# Editing a nanobody against a putative nucleotidyl transferase

The target was a putative nucleotidyl transferase from the Stenosarchaea group, possibly a single domain of the protein.

Target sequence: MEQITDKKVKDWIDRFLAVIKEKYSPEKVLLFESRARGDNLIDSDVDLIIMSEKFEGINWLKRIRDVAVYWEGLVPLEPICYTPAEFEEKRR

Starting nanobody, numbered sequentially rather than by an antibody scheme: QVQLVESGGGLVQPGGRLRLSCAASGFTSRIVIMQWYRQSPGTERELVAAIHIRRGPLDYGDSVKGRFTISRDNAKTTVYLEMNSLKPEDTATYYCSAFRSTTDYWGRGTQVTVSS

All structures and binding outcomes described here were computed, not measured.

## Design 1: Asp104Tyr

Asp104, in the binder's CDR3, formed a salt bridge with the target's Arg65. Given Asp104Tyr, the variant was expected to fall far short of the parent sequence, at this point the starting nanobody, in binding the target. No reliable pose emerged. Tyrosine is bulky and neutral, so the likely cost was losing the negative charge that paired with the arginine.

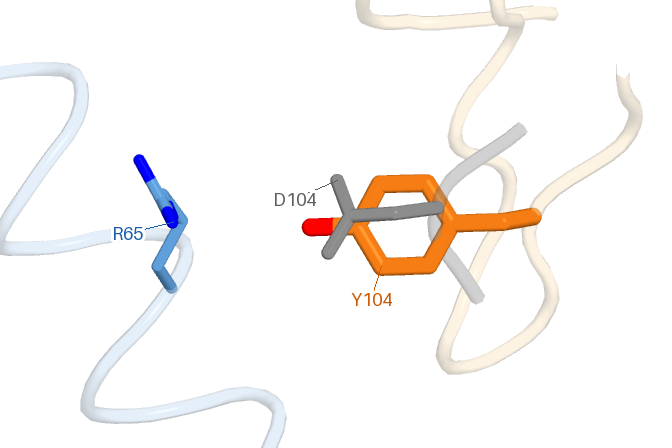
Asp104Tyr beside the target's Arg65, with the old side chain in gray, the new one in orange and target residues in blue. Only one of the repeated predictions is pictured each time, with dashes for its possible hydrogen bonds; only those that persist from model to model count as bonds in the text.

## Design 2: Ser101Lys

Ser101, also in CDR3, rested against the target's Pro76 and hydrogen-bonded to the backbone of its Leu77. The Ser101Lys form was predicted to perform far worse than the parent sequence, and it could not be placed on the target with confidence. A long, charged lysine probably could not reproduce the short reach of a serine hydroxyl to that backbone.

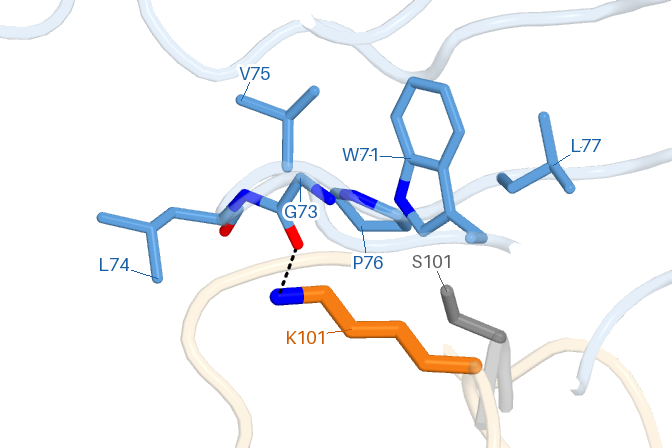
Ser101Lys with the target's Trp71 and the stretch from Gly73 to Leu77.

## Design 3: Ser101Ala

This edit removed only the hydroxyl from the serine facing the target's Pro76 and Leu77. The resulting binder was predicted to bind much more weakly than the parent sequence, and its pose was uncertain. Alanine fits wherever serine does, so crowding was an unlikely cause. The result pointed to the hydrogen bond itself.

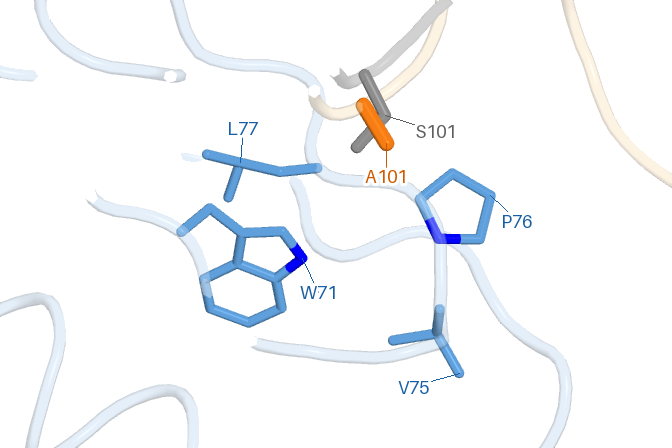
Ser101Ala with the target's Trp71, Val75, Pro76 and Leu77.

## Design 4: Ile33Leu

Ile33, in CDR1, sat against a hydrophobic patch formed by the target's helical residues Trp60, Leu61 and Ile64. With Ile33Leu, predicted binding dropped sharply relative to the parent sequence. The modelled complex was too uncertain to interpret. Leucine matches isoleucine in size but branches one carbon farther from the backbone, which suggested that this patch was sensitive to shape as well as hydrophobicity.

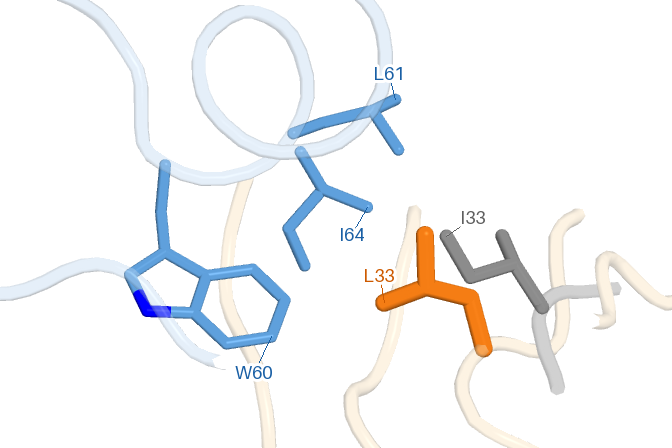
Ile33Leu with the target's Trp60, Leu61 and Ile64.

## Design 5: His52Phe

His52, in CDR2, lay against the target's Trp60. Grafting His52Phe onto the parent sequence loosened its predicted grip, plainly though not drastically, and left no dependable pose. Phenylalanine kept an aromatic ring but lacked histidine's nitrogens, which may have mattered with the target's acidic Glu78 nearby.

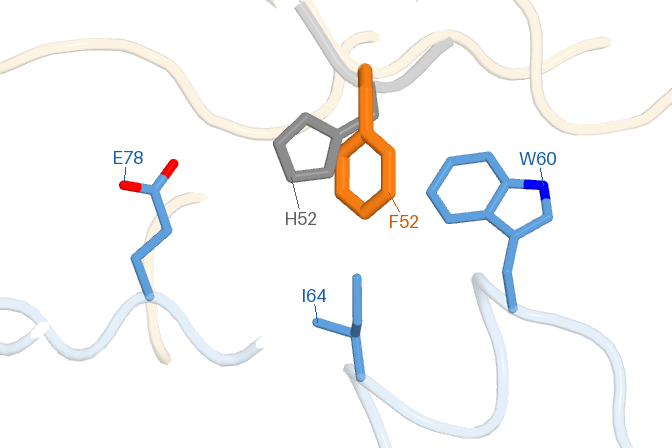
His52Phe, with the variant laid onto the earlier design's pose, beside the target's Trp60, Ile64 and Glu78.

## Design 6: Ser101Leu

Here a hydrophobic side chain replaced the serine that touched the target's Pro76 and bonded to its Leu77 backbone. Given Ser101Leu, the variant was expected to bind far less well than the parent sequence. Again no convincing placement emerged. Nonpolar target residues surround this site, but extra hydrophobic surface apparently could not make up for the hydroxyl.

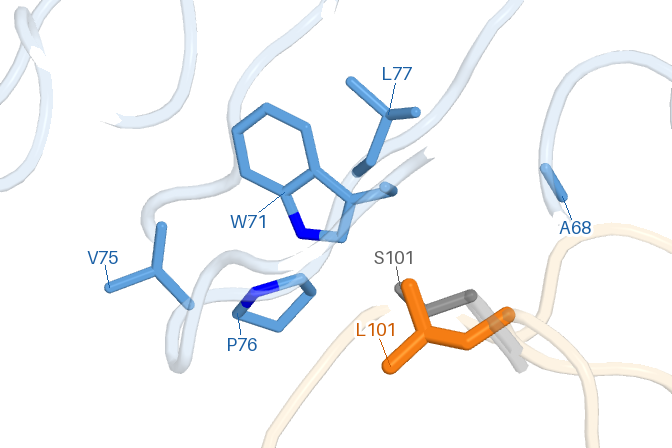
Ser101Leu with the target's Ala68, Trp71, Val75, Pro76 and Leu77.

## Design 7: Arg30Leu

Arg30, in CDR1, only grazed the target's Asp45. The Leu30 form performed far worse than the parent sequence in the prediction, and its position on the target was unresolved. So faint a contact did not explain so large a loss. Electrostatic attraction acts beyond direct contact, however, and the arginine may have been helping to orient the binder toward the acidic loop carrying Asp43 and Asp45.

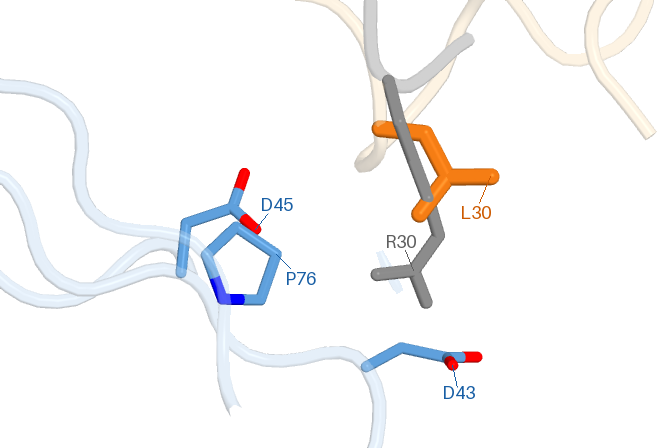
Arg30Leu with the target's Asp43, Asp45 and Pro76.

## Design 8: Gln35Lys

The binder's Gln35, at the end of CDR1, hydrogen-bonded to the target's Arg65. Computed binding for Gln35Lys was much weaker than for the parent sequence, with no trustworthy pose. Glutamine's amide oxygen can accept a hydrogen bond from arginine. Lysine cannot, and it probably added repulsion by bringing like charges together.

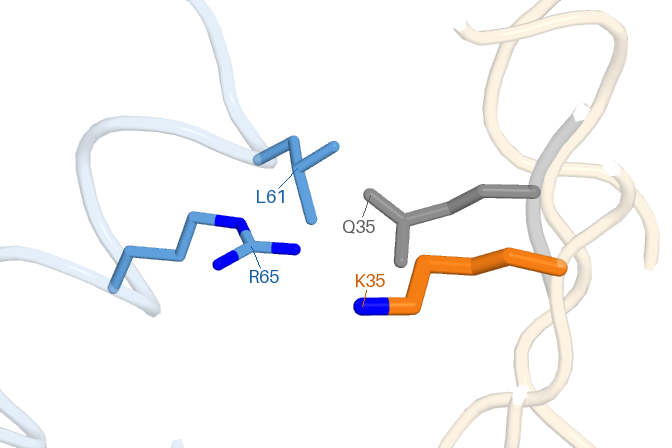
Gln35Lys with the target's Leu61 and Arg65.

## Design 9: Val32His

Val32, in CDR1, leaned on Glu78 in a strand of the target. With Val32His, predicted binding rose relative to the parent sequence, and the edit was carried forward.

His32 kept the contact with Glu78 and added hydrogen bonds to the target's Asp45 and Leu77 backbone. Elsewhere on the binder, Arg30 settled against Asp45 and His52 against Glu78. Histidine likely suited this polar spot because its ring could both pack and make hydrogen bonds, whereas valine could only pack.

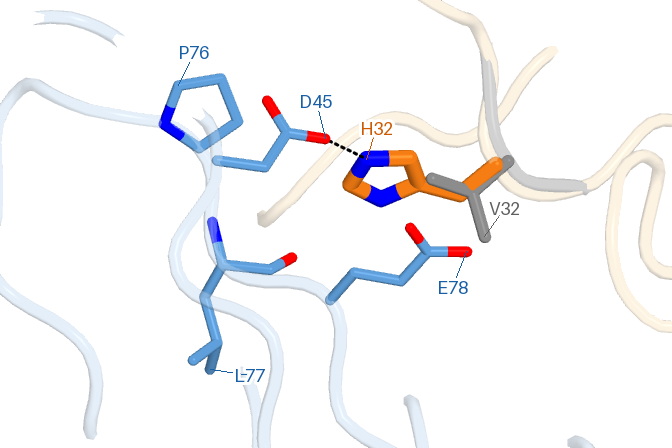
Val32His with the target's Asp45, Pro76, Leu77 and Glu78.

## Design 10: Arg30His

In the new parent sequence, Arg30 lay against the target's Asp45 and formed salt bridges with Asp45, Asp47 and Glu78. Introducing Arg30His greatly loosened the predicted grip on the target.

His30 touched only the target's Pro76. The binder's His32 also lost its bond to the Leu77 backbone, and His52 no longer rested on Glu78. Histidine is shorter than arginine and mostly uncharged at neutral pH. Together with the leucine result, this suggested that the acidic cluster called for a long, positive side chain.

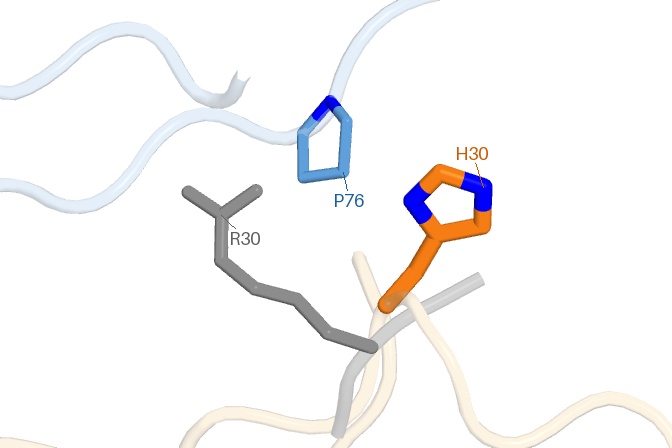
Arg30His, with the old binder laid onto the new pose, beside the target's Pro76.

## Design 11: Arg55Leu

Arg55, in CDR2, lay across the target's Phe32 and Ile80 and formed a salt bridge with its Glu33. Given Arg55Leu, the variant was expected to surpass the parent sequence in binding the target, and it became the new parent.

Leu55 retained only the contact with Ile80. The binder's Arg54 also lost its salt bridge to Asp47, and His52 its packing against Glu78, so the contacts alone did not explain the gain. Possibly a compact hydrophobic residue suited Ile80 better than a flexible arginine, which is costly to immobilize and strip of water.

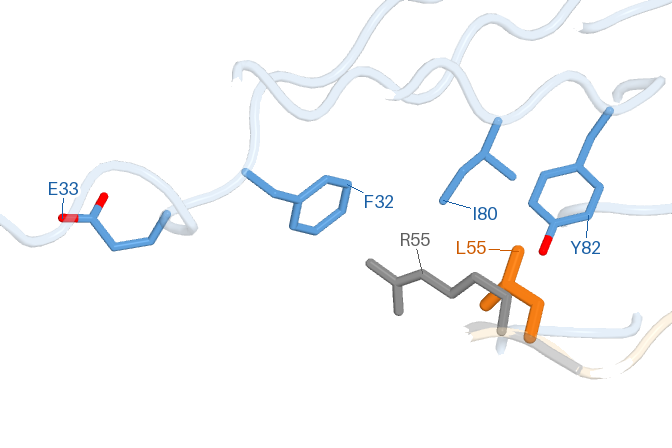
Arg55Leu with the target's Phe32, Glu33, Ile80 and Tyr82.

## Design 12: Phe99Asn

Phe99, in CDR3, rested on the target's Arg65. The Phe99Asn form was predicted to perform worse than the parent sequence. Asn99 made no lasting contact with the target, and the binder's Thr102 came away from the target's Trp71. An aromatic ring offers arginine a broad face to lie against, which a small amide probably could not replace.

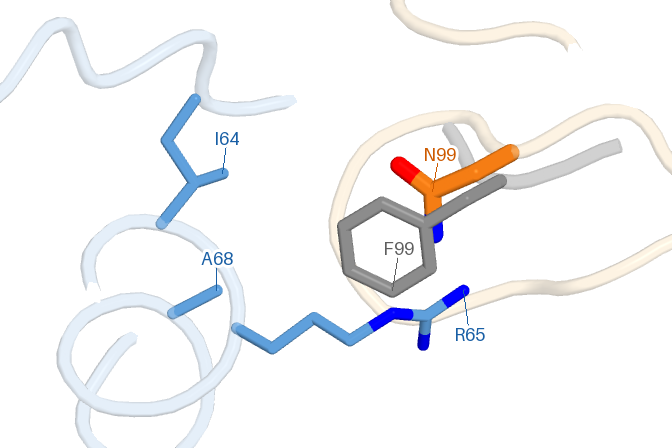
Phe99Asn with the target's Ile64, Arg65 and Ala68.

## Design 13: Pro57Asn

Pro57, in CDR2, was one of several binder residues gathered around the target's Trp60. The Pro57Asn binder was predicted to bind more strongly than the parent sequence, so this edit was kept too.

Asn57 still sat against Trp60, while the binder's Arg54 regained its salt bridge with the target's Asp47. The benefit may therefore have been indirect: proline restricts the backbone, and replacing it could have let the loop position Arg54 better.

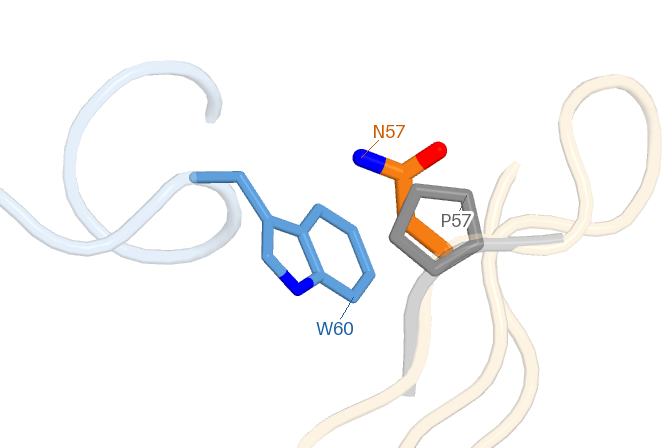
Pro57Asn with the target's Trp60.

## Design 14: Ser101Glu

In the current parent sequence, Ser101 touched the target's Pro76 and Leu77 and still bonded to the Leu77 backbone. With Ser101Glu, predicted binding fell steeply.

Glu101 kept only the Pro76 contact. The binder's Arg30 gained packing against Asp45, but its Thr102 lost Trp71. Glutamate is polar, yet it is longer than serine and cannot donate a hydrogen bond when charged. Like lysine, alanine and leucine, it lacked the small hydroxyl that this site seemed to need.

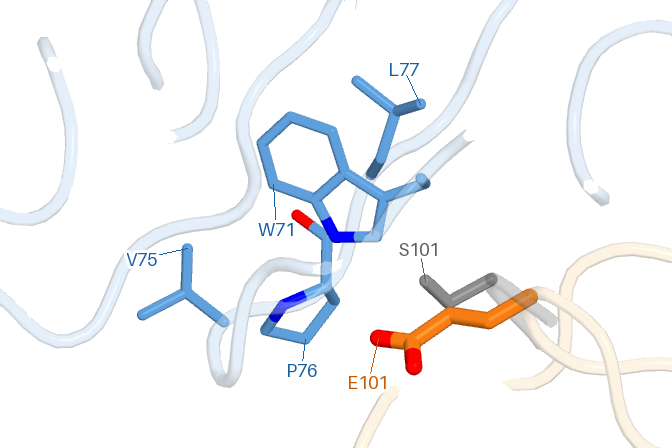
Ser101Glu with the target's Trp71, Val75, Pro76 and Leu77.

## Design 15: Thr28Lys

Thr28, in CDR1, just brushed the target's Asp43. Grafting Thr28Lys onto the parent sequence left its predicted grip about the same, and the edit was not kept. Lys28 formed no persistent contact despite the nearby negative charge. At the rim of the interface, a flexible lysine could presumably remain in water instead of pairing with the aspartate.

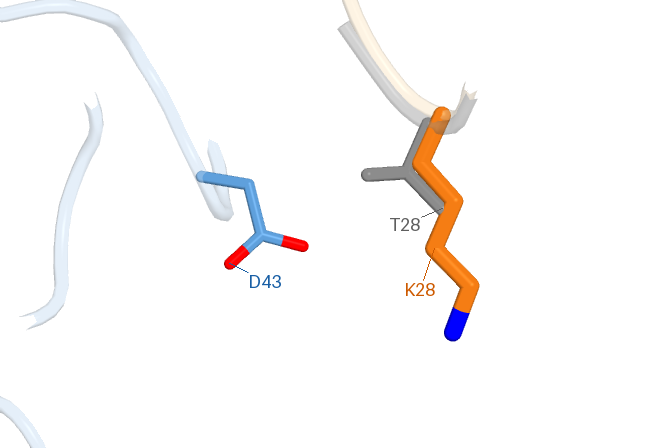
Thr28Lys with the target's Asp43.

## Design 16: Phe99Gln

This edit replaced the ring resting on the target's Arg65 with an amide longer than asparagine's. Given Phe99Gln, the variant was expected to fall short of the parent sequence in binding the target.

Gln99 made only glancing contact with Arg65. The binder's Tyr37 gained a hydrogen bond to that arginine and Arg30 a salt bridge to Asp43, but Asp104 lost its salt bridge to Arg65 and Thr102 its contact with Trp71. Both amides at position 99 thus disturbed other CDR3 contacts, suggesting that phenylalanine helped hold the loop in place.

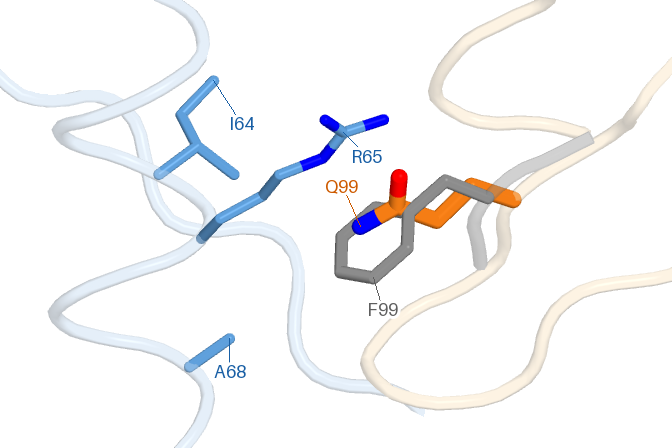
Phe99Gln with the target's Ile64, Arg65 and Ala68.

## The final design

The best design overall was design 13, carrying Val32His + Arg55Leu + Pro57Asn. It was predicted to bind far better than the starting nanobody, and its interface was modelled with confidence.

Final sequence: QVQLVESGGGLVQPGGRLRLSCAASGFTSRIHIMQWYRQSPGTERELVAAIHIRLGNLDYGDSVKGRFTISRDNAKTTVYLEMNSLKPEDTATYYCSAFRSTTDYWGRGTQVTVSS

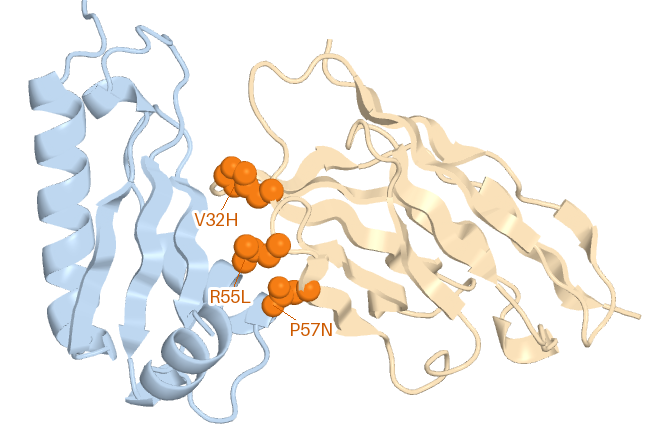
The whole final complex, with the target in pale blue, the binder in pale orange and the side chains that differ from the start as orange spheres.

## What the predictions favor against this target

At the target's acidic cluster of Asp45, Asp47 and Glu78, the predictions favored positive charges and hydrogen-bond donors. The binder's Arg30 and Arg54 supplied salt bridges, though Arg54 was never varied. His32 added hydrogen bonds that valine could not, and His52, preferred over phenylalanine, bonded to Glu78 in the final model.

The target's Trp60, Leu61 and Ile64 formed the main hydrophobic patch and favored isoleucine at binder position 33. Ala50, His52, Asn57 and Asp59 of the binder surrounded Trp60, and Leu58 bonded to it through the backbone. Asparagine was preferred to proline at 57, and leucine to arginine at 55, beside the target's Ile80.

The target's Arg65 favored a hydrogen-bond acceptor at binder position 35, an aromatic ring at 99 and a negative charge at 104. The Leu77 backbone favored serine at 101 over every replacement tried, while the neighboring Thr102 rested on the target's Ala68 and Trp71.

The predictions argued against removing the charge at 30 or 104, placing lysine at 35 opposite Arg65, trading Phe99 for an amide, or assuming that small changes such as Ile33Leu and Ser101Ala were harmless. Adding a positive charge at the rim, at position 28, brought no predicted benefit.